Client: A histidine sits on a loop at the edge of my site on a globin from Alphaproteobacteria, and my starting nanobody is modelled against it.

The target sequence: MSDEKTITLYEAIGGDATVKALVHRFYQLMDTLPEAAHCRAIHPADLTESEEKFYDYITGYLGGPPVYMQKRGHPMLRRRHFVAEIGPQERDEWLLCFRRAMDETIAHEKLREIIGTPIEKLAHHMQNKE

The starting nanobody: QVQLVESGGGMVQPGGSLRLSCAASGFTVRDNDMSWVRRAPGKGPEWVSDISPYNGSTWYADSVKGRFTISRDNAKNTLYLQMNSLKPEDTALYYCARLIYSPRNITIHWGQGTQVTVSS

Predicted starting complex, target first:
């Protein structure tokens, strides 16, 4: 006799600790990699608020606690990106940073693929002026 | 009905080997994402190894790479984990799991587990 259990992707990757590490590493890479300089330039000089907003958003994306909605109401990340113009270069650099951050913080390759595919589609959708 | 029965655990000295087996029924092992998951005393679950449907691509946690080998026998509908060079930190209850991935969730079917104890 077997058991059945459904867990969120948030739980599967290690919950809050992993999400914090992922988001923090993402912005570290953006701040330091020469290959991400164009993406870095369109972000505020102080990345603290960007990091907090993305942490809250990605927690909900992975099926974790709905922290973004509880703190901030409607998800502002998507609307800001539709208003701001993001060129293909900035998008590619953004995705580079995200992929590397996932590689460093999420050990399981299949989970990285499942998480990453919709995020890549979302990033391309936010490029609606290109 | 889905059923997974793990076996092959036991006590072994450090450096020893064990082979775990998982007899599956109610689904075809070859057609599913299959995994070995372990739970050490006082710790949460840790993903040990996966094998993908059809092409059989494998994945291993860094802690077990080079020591453990996942495999399957499609004729017997059975999943295996060959564990070599065992260490005390490999002590855990080992579960065979069928995984169904979705955009936000993983549905896990697993058996009762088989205990592996590596004495120090």
């Amino acid at each position: 006799m077997s058991d059945e259990k459904t867990i969120t992707l948030y739980e599967a990757i290690g919950g809050d600790a992993t999400v914090k590490a992922l988001v923090h590493r993402f912005y570290q890479l953006m701040d330091t990699l020469p290959e991400a300089a164009h993406c870095r330039a369109i972000h505020p000089a102080d990345l603290t608020e960007s990091e907090e907003k993305f942490y809250d958003y990605i927690t909900g994306y992975l099926g974790g606690p709905p922290v973004y909605m509880q703190k901030r109401g409607h998800p502002m990340l998507r609307r800001r990106h539709f208003v701001a113009e993001i060129g293909p270069q900035e998008r590619d650099e953004w995705l580079l940073c995200f992929r590397r951050a996932m590689d460093e913080t999420i050990a399981h390759e299949k989970l990285r693929e499942i998480i990453g595919t919709p995020i890549e589609k979302l990033a391309h959708h936010m490029q609606n002026k290109e | 009905q889905v059923q997974l029965v793990e076996s092959g655990g036991g006590m072994v000295q450090p450096g020893g080997s064990l082979r775990l087996s998982c007899a599956a029924s109610g689904f075809t092992v070859r057609d599913n994402d299959m995994s070995w998951v372990r739970r050490a005393p006082g710790k949460g679950p840790e993903w040990v190894s996966d094998i993908s449907p059809y092409n059989g691509s494998t994945w291993y946690a860094d802690s077990v790479k080079g020591r453990f080998t996942i495999s399957r026998d499609n004729a017997k509908n059975t999943l295996y984990l060959q564990m070599n060079s065992l260490k005390p930190e490999d002590t855990a209850l080992y579960y065979c799991a069928r995984l169904i991935y979705s955009p936000r969730n993983i549905t896990i079917h697993w058996g009762q587990g088989t205990q592996v104890t590596v004495s120090s």

Consultant: That is target H108, which meets binder W47, D50 and W59, numbering each chain sequentially rather than by antibody convention. The binder's CDR3 loop and the adjoining W110 pair backbone to backbone with target D3, K5, I7 and L9. All structures and outcomes here are computed, with no experimental confirmation. Each candidate is compared with the template, the best design so far.

Client: Binder S102 grazes target L9 and I114. Would S102R likely compromise the binder's hold?

Consultant: Yes, the predicted hold weakens. No reliable pose emerges, though arginine may be too bulky here.

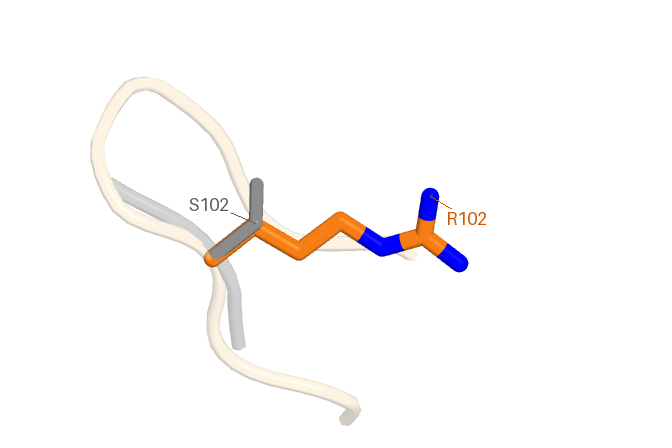
S102R, with no target residue near enough to draw; close-ups show old side chains gray, new ones orange and target residues blue. In every panel, a dashed line is a polar contact in that particular model; the text counts only contacts that most of the models share.

Client: Binder Y101 rests against target K110 and I114. Is Y101D an upgrade or a downgrade?

Consultant: A predicted downgrade, with no dependable pose. Aspartate could attract the lysine, but probably cannot replace the ring's broad nonpolar surface.

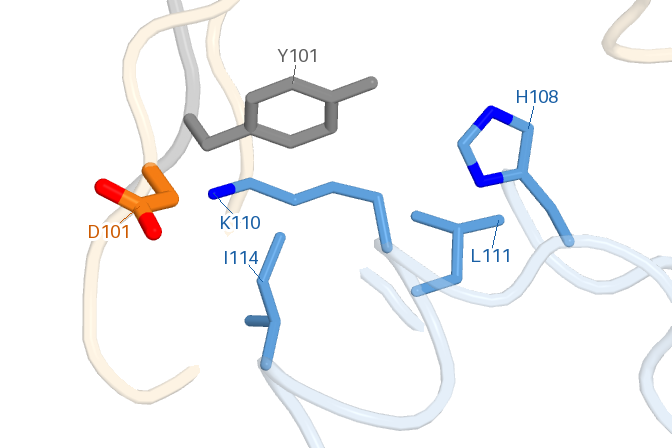
Y101D with target H108, K110, L111 and I114.

Client: Binder I106 pairs with target I7's backbone and touches L9. How would you describe the impact of I106F?

Consultant: Negative, most likely. The binder's placement becomes uncertain; perhaps a rigid ring fits poorly beside the paired strands.

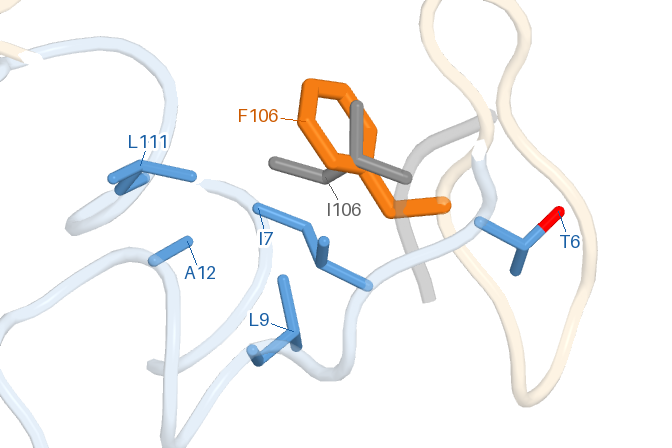
I106F overlaid on the template's pose, near target I7, L9 and L111.

Client: Binder Y101 touches target K110 and I114, while binder R104 and I106 pair with target L9 and I7. Estimate whether combining Y101E, R104W and I106M improves, impairs or maintains binding.

Consultant: It is expected to impair binding. With no trustworthy pose and simultaneous edits, none can be singled out.

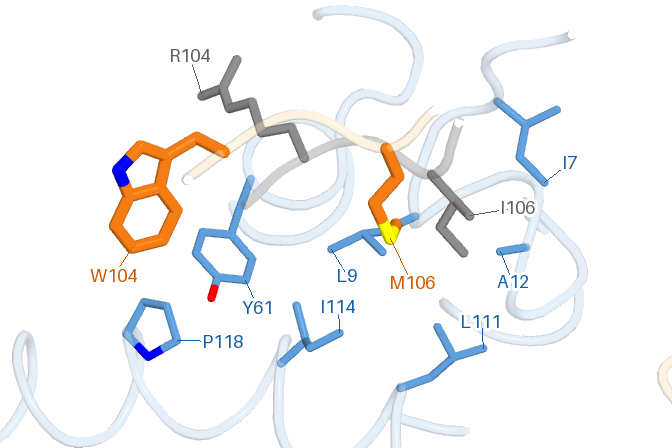
R104W and I106M overlaid on the template's pose, near target I7, L9 and Y61.

Client: Binder N105 lies against target T6. Say whether N105D hurts or helps.

Consultant: It hurts, by prediction, and leaves the pose unresolved. The shape hardly changes, so the added negative charge or lost hydrogen-bond donor may be responsible.

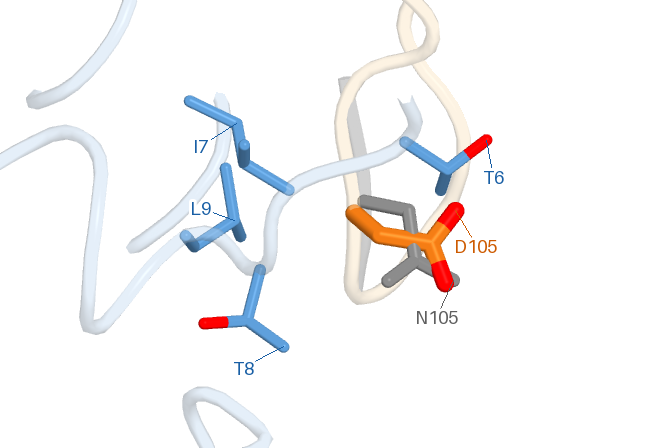
N105D with target T6, I7, T8 and L9.

Client: Binder Y54 and S57 have no steady partners, and N105 touches target T6. Would Y54G, S57K and N105L together compromise the hold?

Consultant: Unlikely; the predicted hold tightens, and this becomes the template. Binder K57 forms a salt bridge with target E109, and L105 spans target T6 and T8, although binder H109 loses its hydrogen bond to E4. Leucine may suit the threonines' methyl groups, but no edit earns the credit alone.

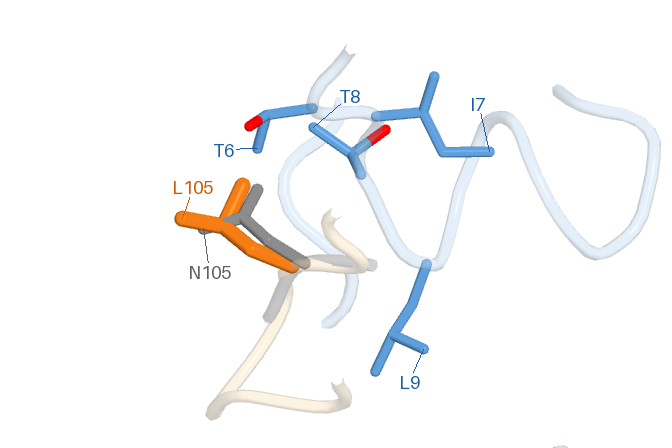
N105L with target T6, I7, T8 and L9.

Client: Binder P103 makes no lasting target contact. Is P103G an upgrade or a downgrade?

Consultant: A predicted upgrade, carried forward. G103 only brushes target L9, so its flexibility may let the binder settle differently. Binder W47 and H109 gain hydrogen bonds to target H108 and E4, and W59 meets target K110. Meanwhile, the K57 salt bridge, W59's bond to target A107 and D50's packing against H108 disappear.

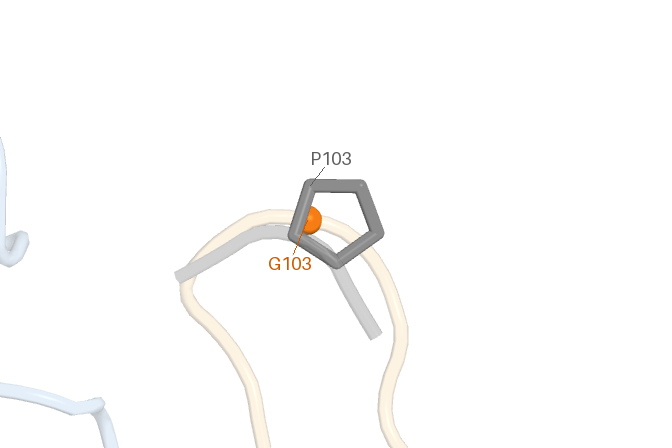
P103G, with no target residue near enough to draw.

Client: Binder R104 pairs with target L9, and now also bonds to G60's backbone and touches L62 and G63. How would you describe the impact of R104L?

Consultant: Negative, most likely. Leucine keeps the L9 pairing and L62 contact but loses G60 and G63. Its side chain cannot hydrogen-bond to the target's backbone, which may explain the decline.

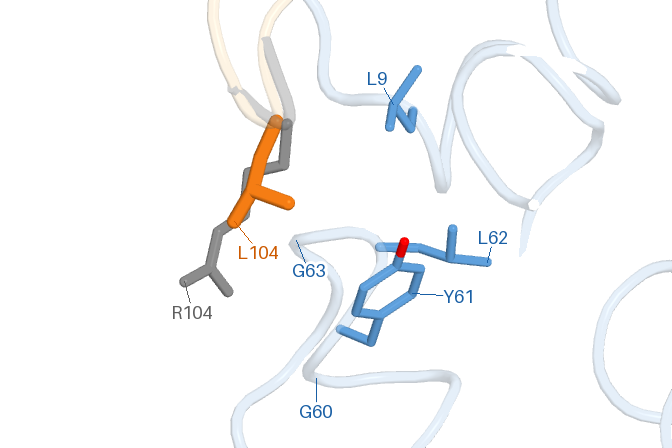
R104L with target L9 and G60 through G63.

Client: Binder D50 hydrogen-bonds to target H108. Estimate whether D50Y improves, impairs or maintains binding.

Consultant: Predicted binding is greatly impaired. Tyrosine leans on target H108 and K110, but neither it nor binder W47 hydrogen-bonds to the histidine. New bonds elsewhere, to target A12, A107 and E109, apparently cannot compensate.

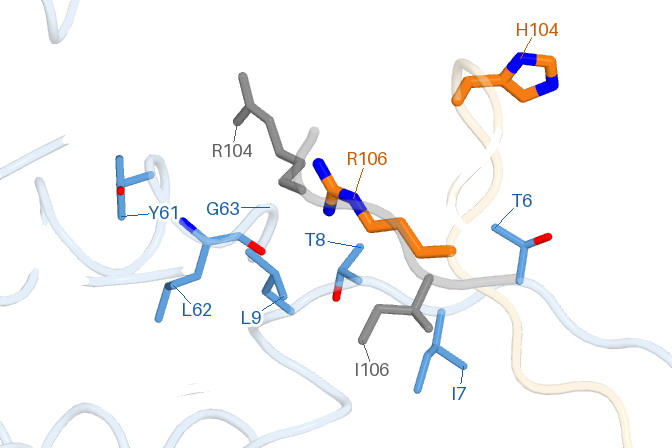
R104H and I106R overlaid on the template's pose, near target I7, L9 and L62.

Client: Before we go beyond position 104, there is a candidate that precedes D50Y, on the same template. Binder Y101 touches target K110 and I114, R104 reaches L9 and the G60 region, and I106 meets I7 and L9. Say whether combining Y101L, R104H and I106R hurts or helps.

Consultant: It is predicted to hurt badly, leaving no credible pose. Arginine beside nonpolar target L9 is one suspect, but the effects cannot be separated. Like D50Y, this candidate leaves the template unchanged.

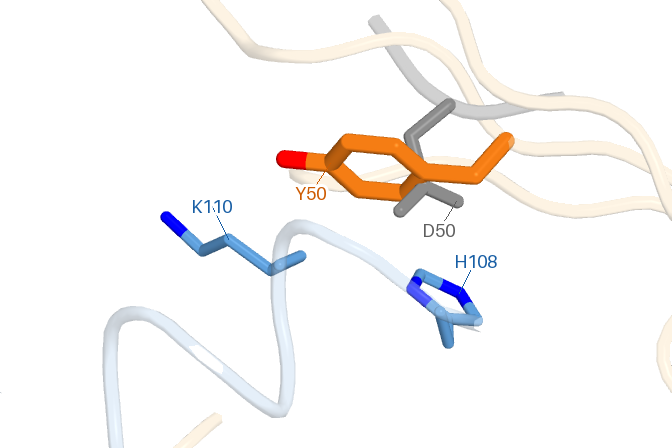
D50Y with target H108 and K110.

Client: Binder S52 just reaches target K110. Would S52N likely compromise the hold?

Consultant: Unlikely; the predicted hold stays about the same, and the template stands. Asparagine hydrogen-bonds to K110 while binder Y101 loses contact with that lysine, plausibly an even trade.

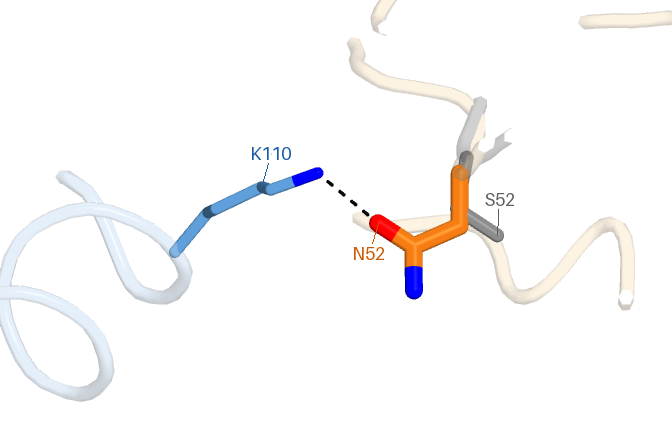
S52N with target K110.

Client: Binder H109 lies against target E4 and hydrogen-bonds to it. Is H109Y an upgrade or a downgrade?

Consultant: Neither; a predicted sideways move, which is not kept. Tyrosine retains the packing without the bond, suggesting that this bond contributes little.

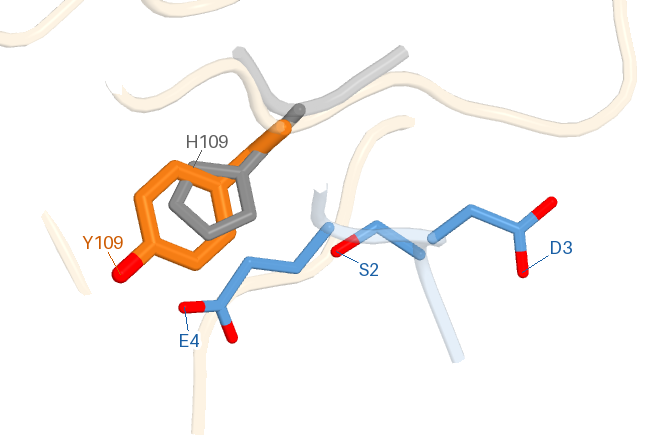
H109Y with target S2, D3 and E4.

Client: Binder K57 grazes target E113, Y101 touches K110 and I114, and L105 covers T6 and T8. How would you describe the joint impact of K57H, Y101L and L105V?

Consultant: Strongly negative, most likely. No convincing pose remains to explain it, though smaller side chains at 101 and 105 may cover too little of the target.

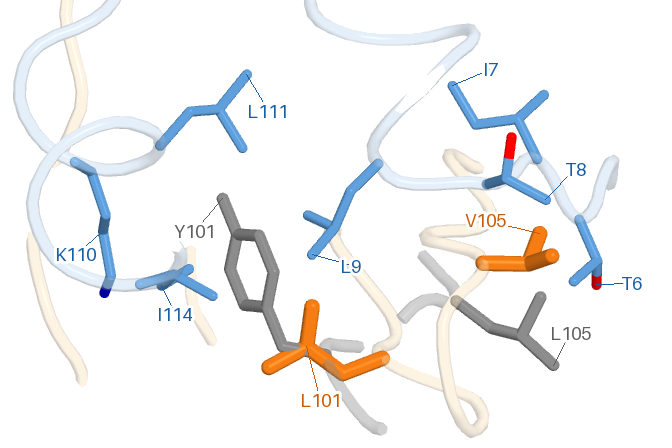
L105V and Y101L overlaid on the template's pose, near target T6, T8, K110 and I114.

Client: Binder R104 still contacts target L9, G60, L62 and G63. Estimate whether R104N improves, impairs or maintains binding.

Consultant: It is expected to improve binding, and joins the template. Asparagine keeps the L9 pairing, nestles against L9, L62 and G63, and bonds to target Y61's backbone. Binder W59 also gains a hydrogen bond to target E113. A compact amide seemingly fits well while supplying the polar bond that leucine cannot.

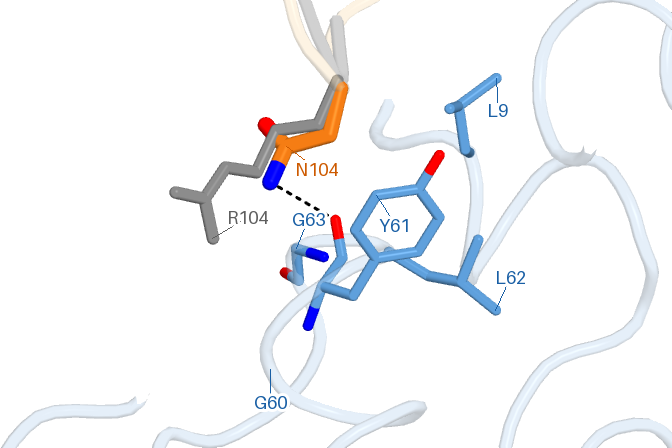
R104N with target L9 and G60 through G63.

Client: Binder D50 bonds to target H108 and now touches K110. Say whether D50W hurts or helps.

Consultant: It hurts, as modelled. Tryptophan touches both residues, but H108 loses its hydrogen bonds from binder positions 47 and 50, and target E113 loses its bonds from K57 and W59. As with tyrosine, a large ring seems to disrupt a polar network.

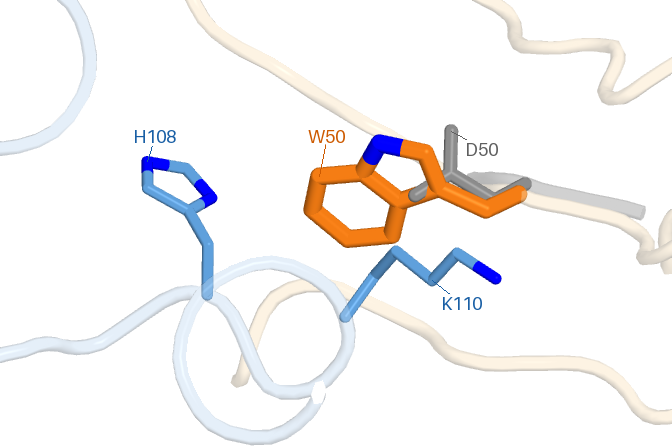
D50W with target H108 and K110.

Client: Binder I108 pairs with target K5's backbone and sits against I7. Would I108E likely compromise the hold?

Consultant: Yes, the computed hold loosens. Both contacts survive, but binder W110 loses its packing against target E4 and K5. A charged group is probably a poorer neighbour for I7.

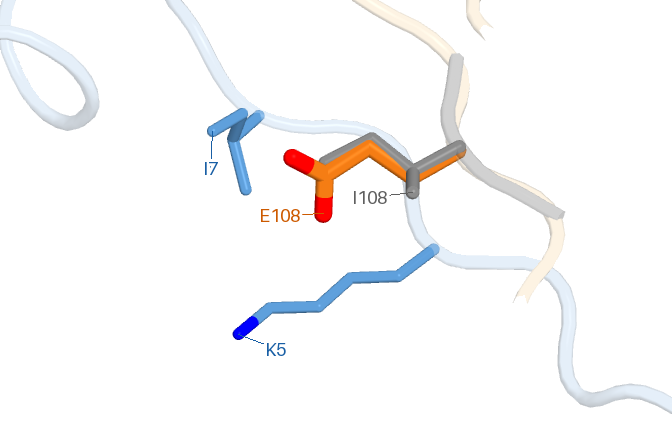
I108E with target K5 and I7.

Client: Given those same K5 and I7 contacts, is I108P an upgrade or a downgrade?

Consultant: A large predicted downgrade. Proline touches K5 but loses the backbone bond and the I7 contact, and bonds to target S2 and H108 also go. Lacking a backbone amide hydrogen, it probably breaks the strand pairing.

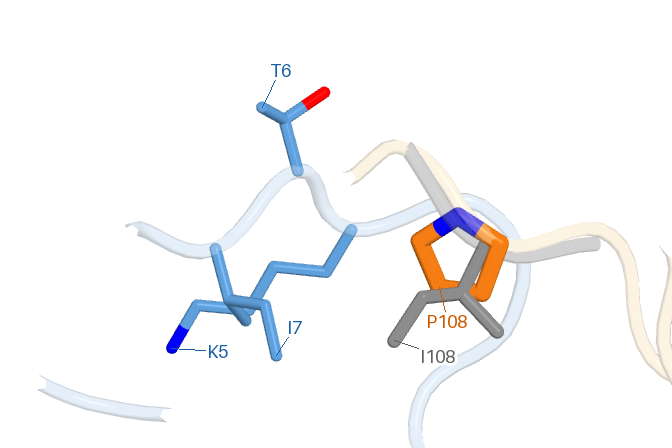
I108P with target K5, T6 and I7.

Client: Binder Y101 touches target K110 and I114, L105 covers T6 and T8, and I108 meets K5 and I7. Estimate the effect of Y101V, L105T and I108K together.

Consultant: Predicted binding is severely impaired. V101 keeps only I114, T105 retains both threonines, and K108 still pairs with K5 but leaves I7. Bonds to target S2 and E113 vanish too. Lost nonpolar packing is a plausible cause, though no edit is isolated.

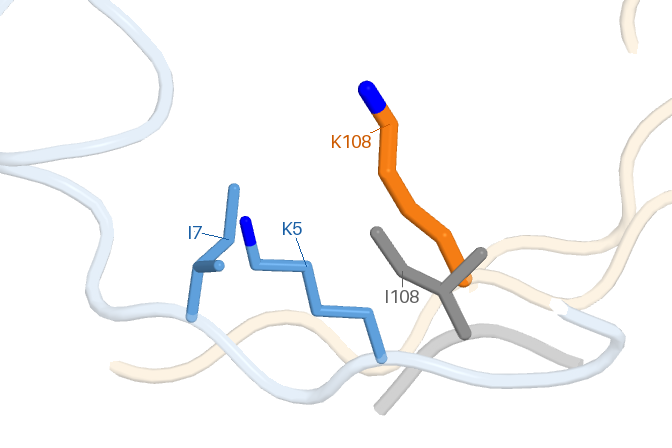
I108K with target K5 and I7.

Client: Which design comes out best overall?

Consultant: The one carrying Y54G, S57K, P103G, R104N and N105L. It is predicted to be far better than the start, with a confidently modelled interface.

Its sequence: QVQLVESGGGMVQPGGSLRLSCAASGFTVRDNDMSWVRRAPGKGPEWVSDISPGNGKTWYADSVKGRFTISRDNAKNTLYLQMNSLKPEDTALYYCARLIYSGNLITIHWGQGTQVTVSS

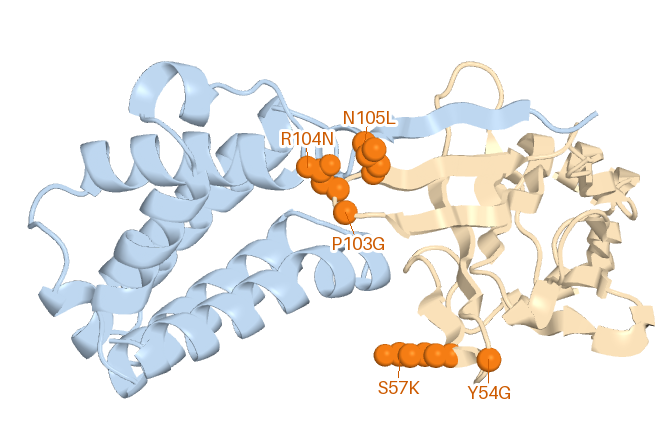
The whole final complex, with the target pale blue, the binder pale orange and side chains that differ from the start as orange spheres.

Client: What does this target want from a binder?

Consultant: The predictions favor an unbroken strand, with binder positions 104, 106, 108 and 110 pairing with target L9, I7, K5 and D3. Around it, they prefer glycine at 103, a compact polar asparagine at 104 and isoleucines at 106 and 108. They also favor aromatic Y101 against target K110 and I114, and D50 and W47 hydrogen-bonding to target H108. Binder L105 over the threonines and K57, which ends up paired with target E113, are supported only as a group with G54. Positions 52 and 109 tolerate the edits tried.

The predictions disfavor large rings at 50 or 106, arginine at 102, leucine at 104, acidic side chains at 101, 105 or 108, and especially proline at 108.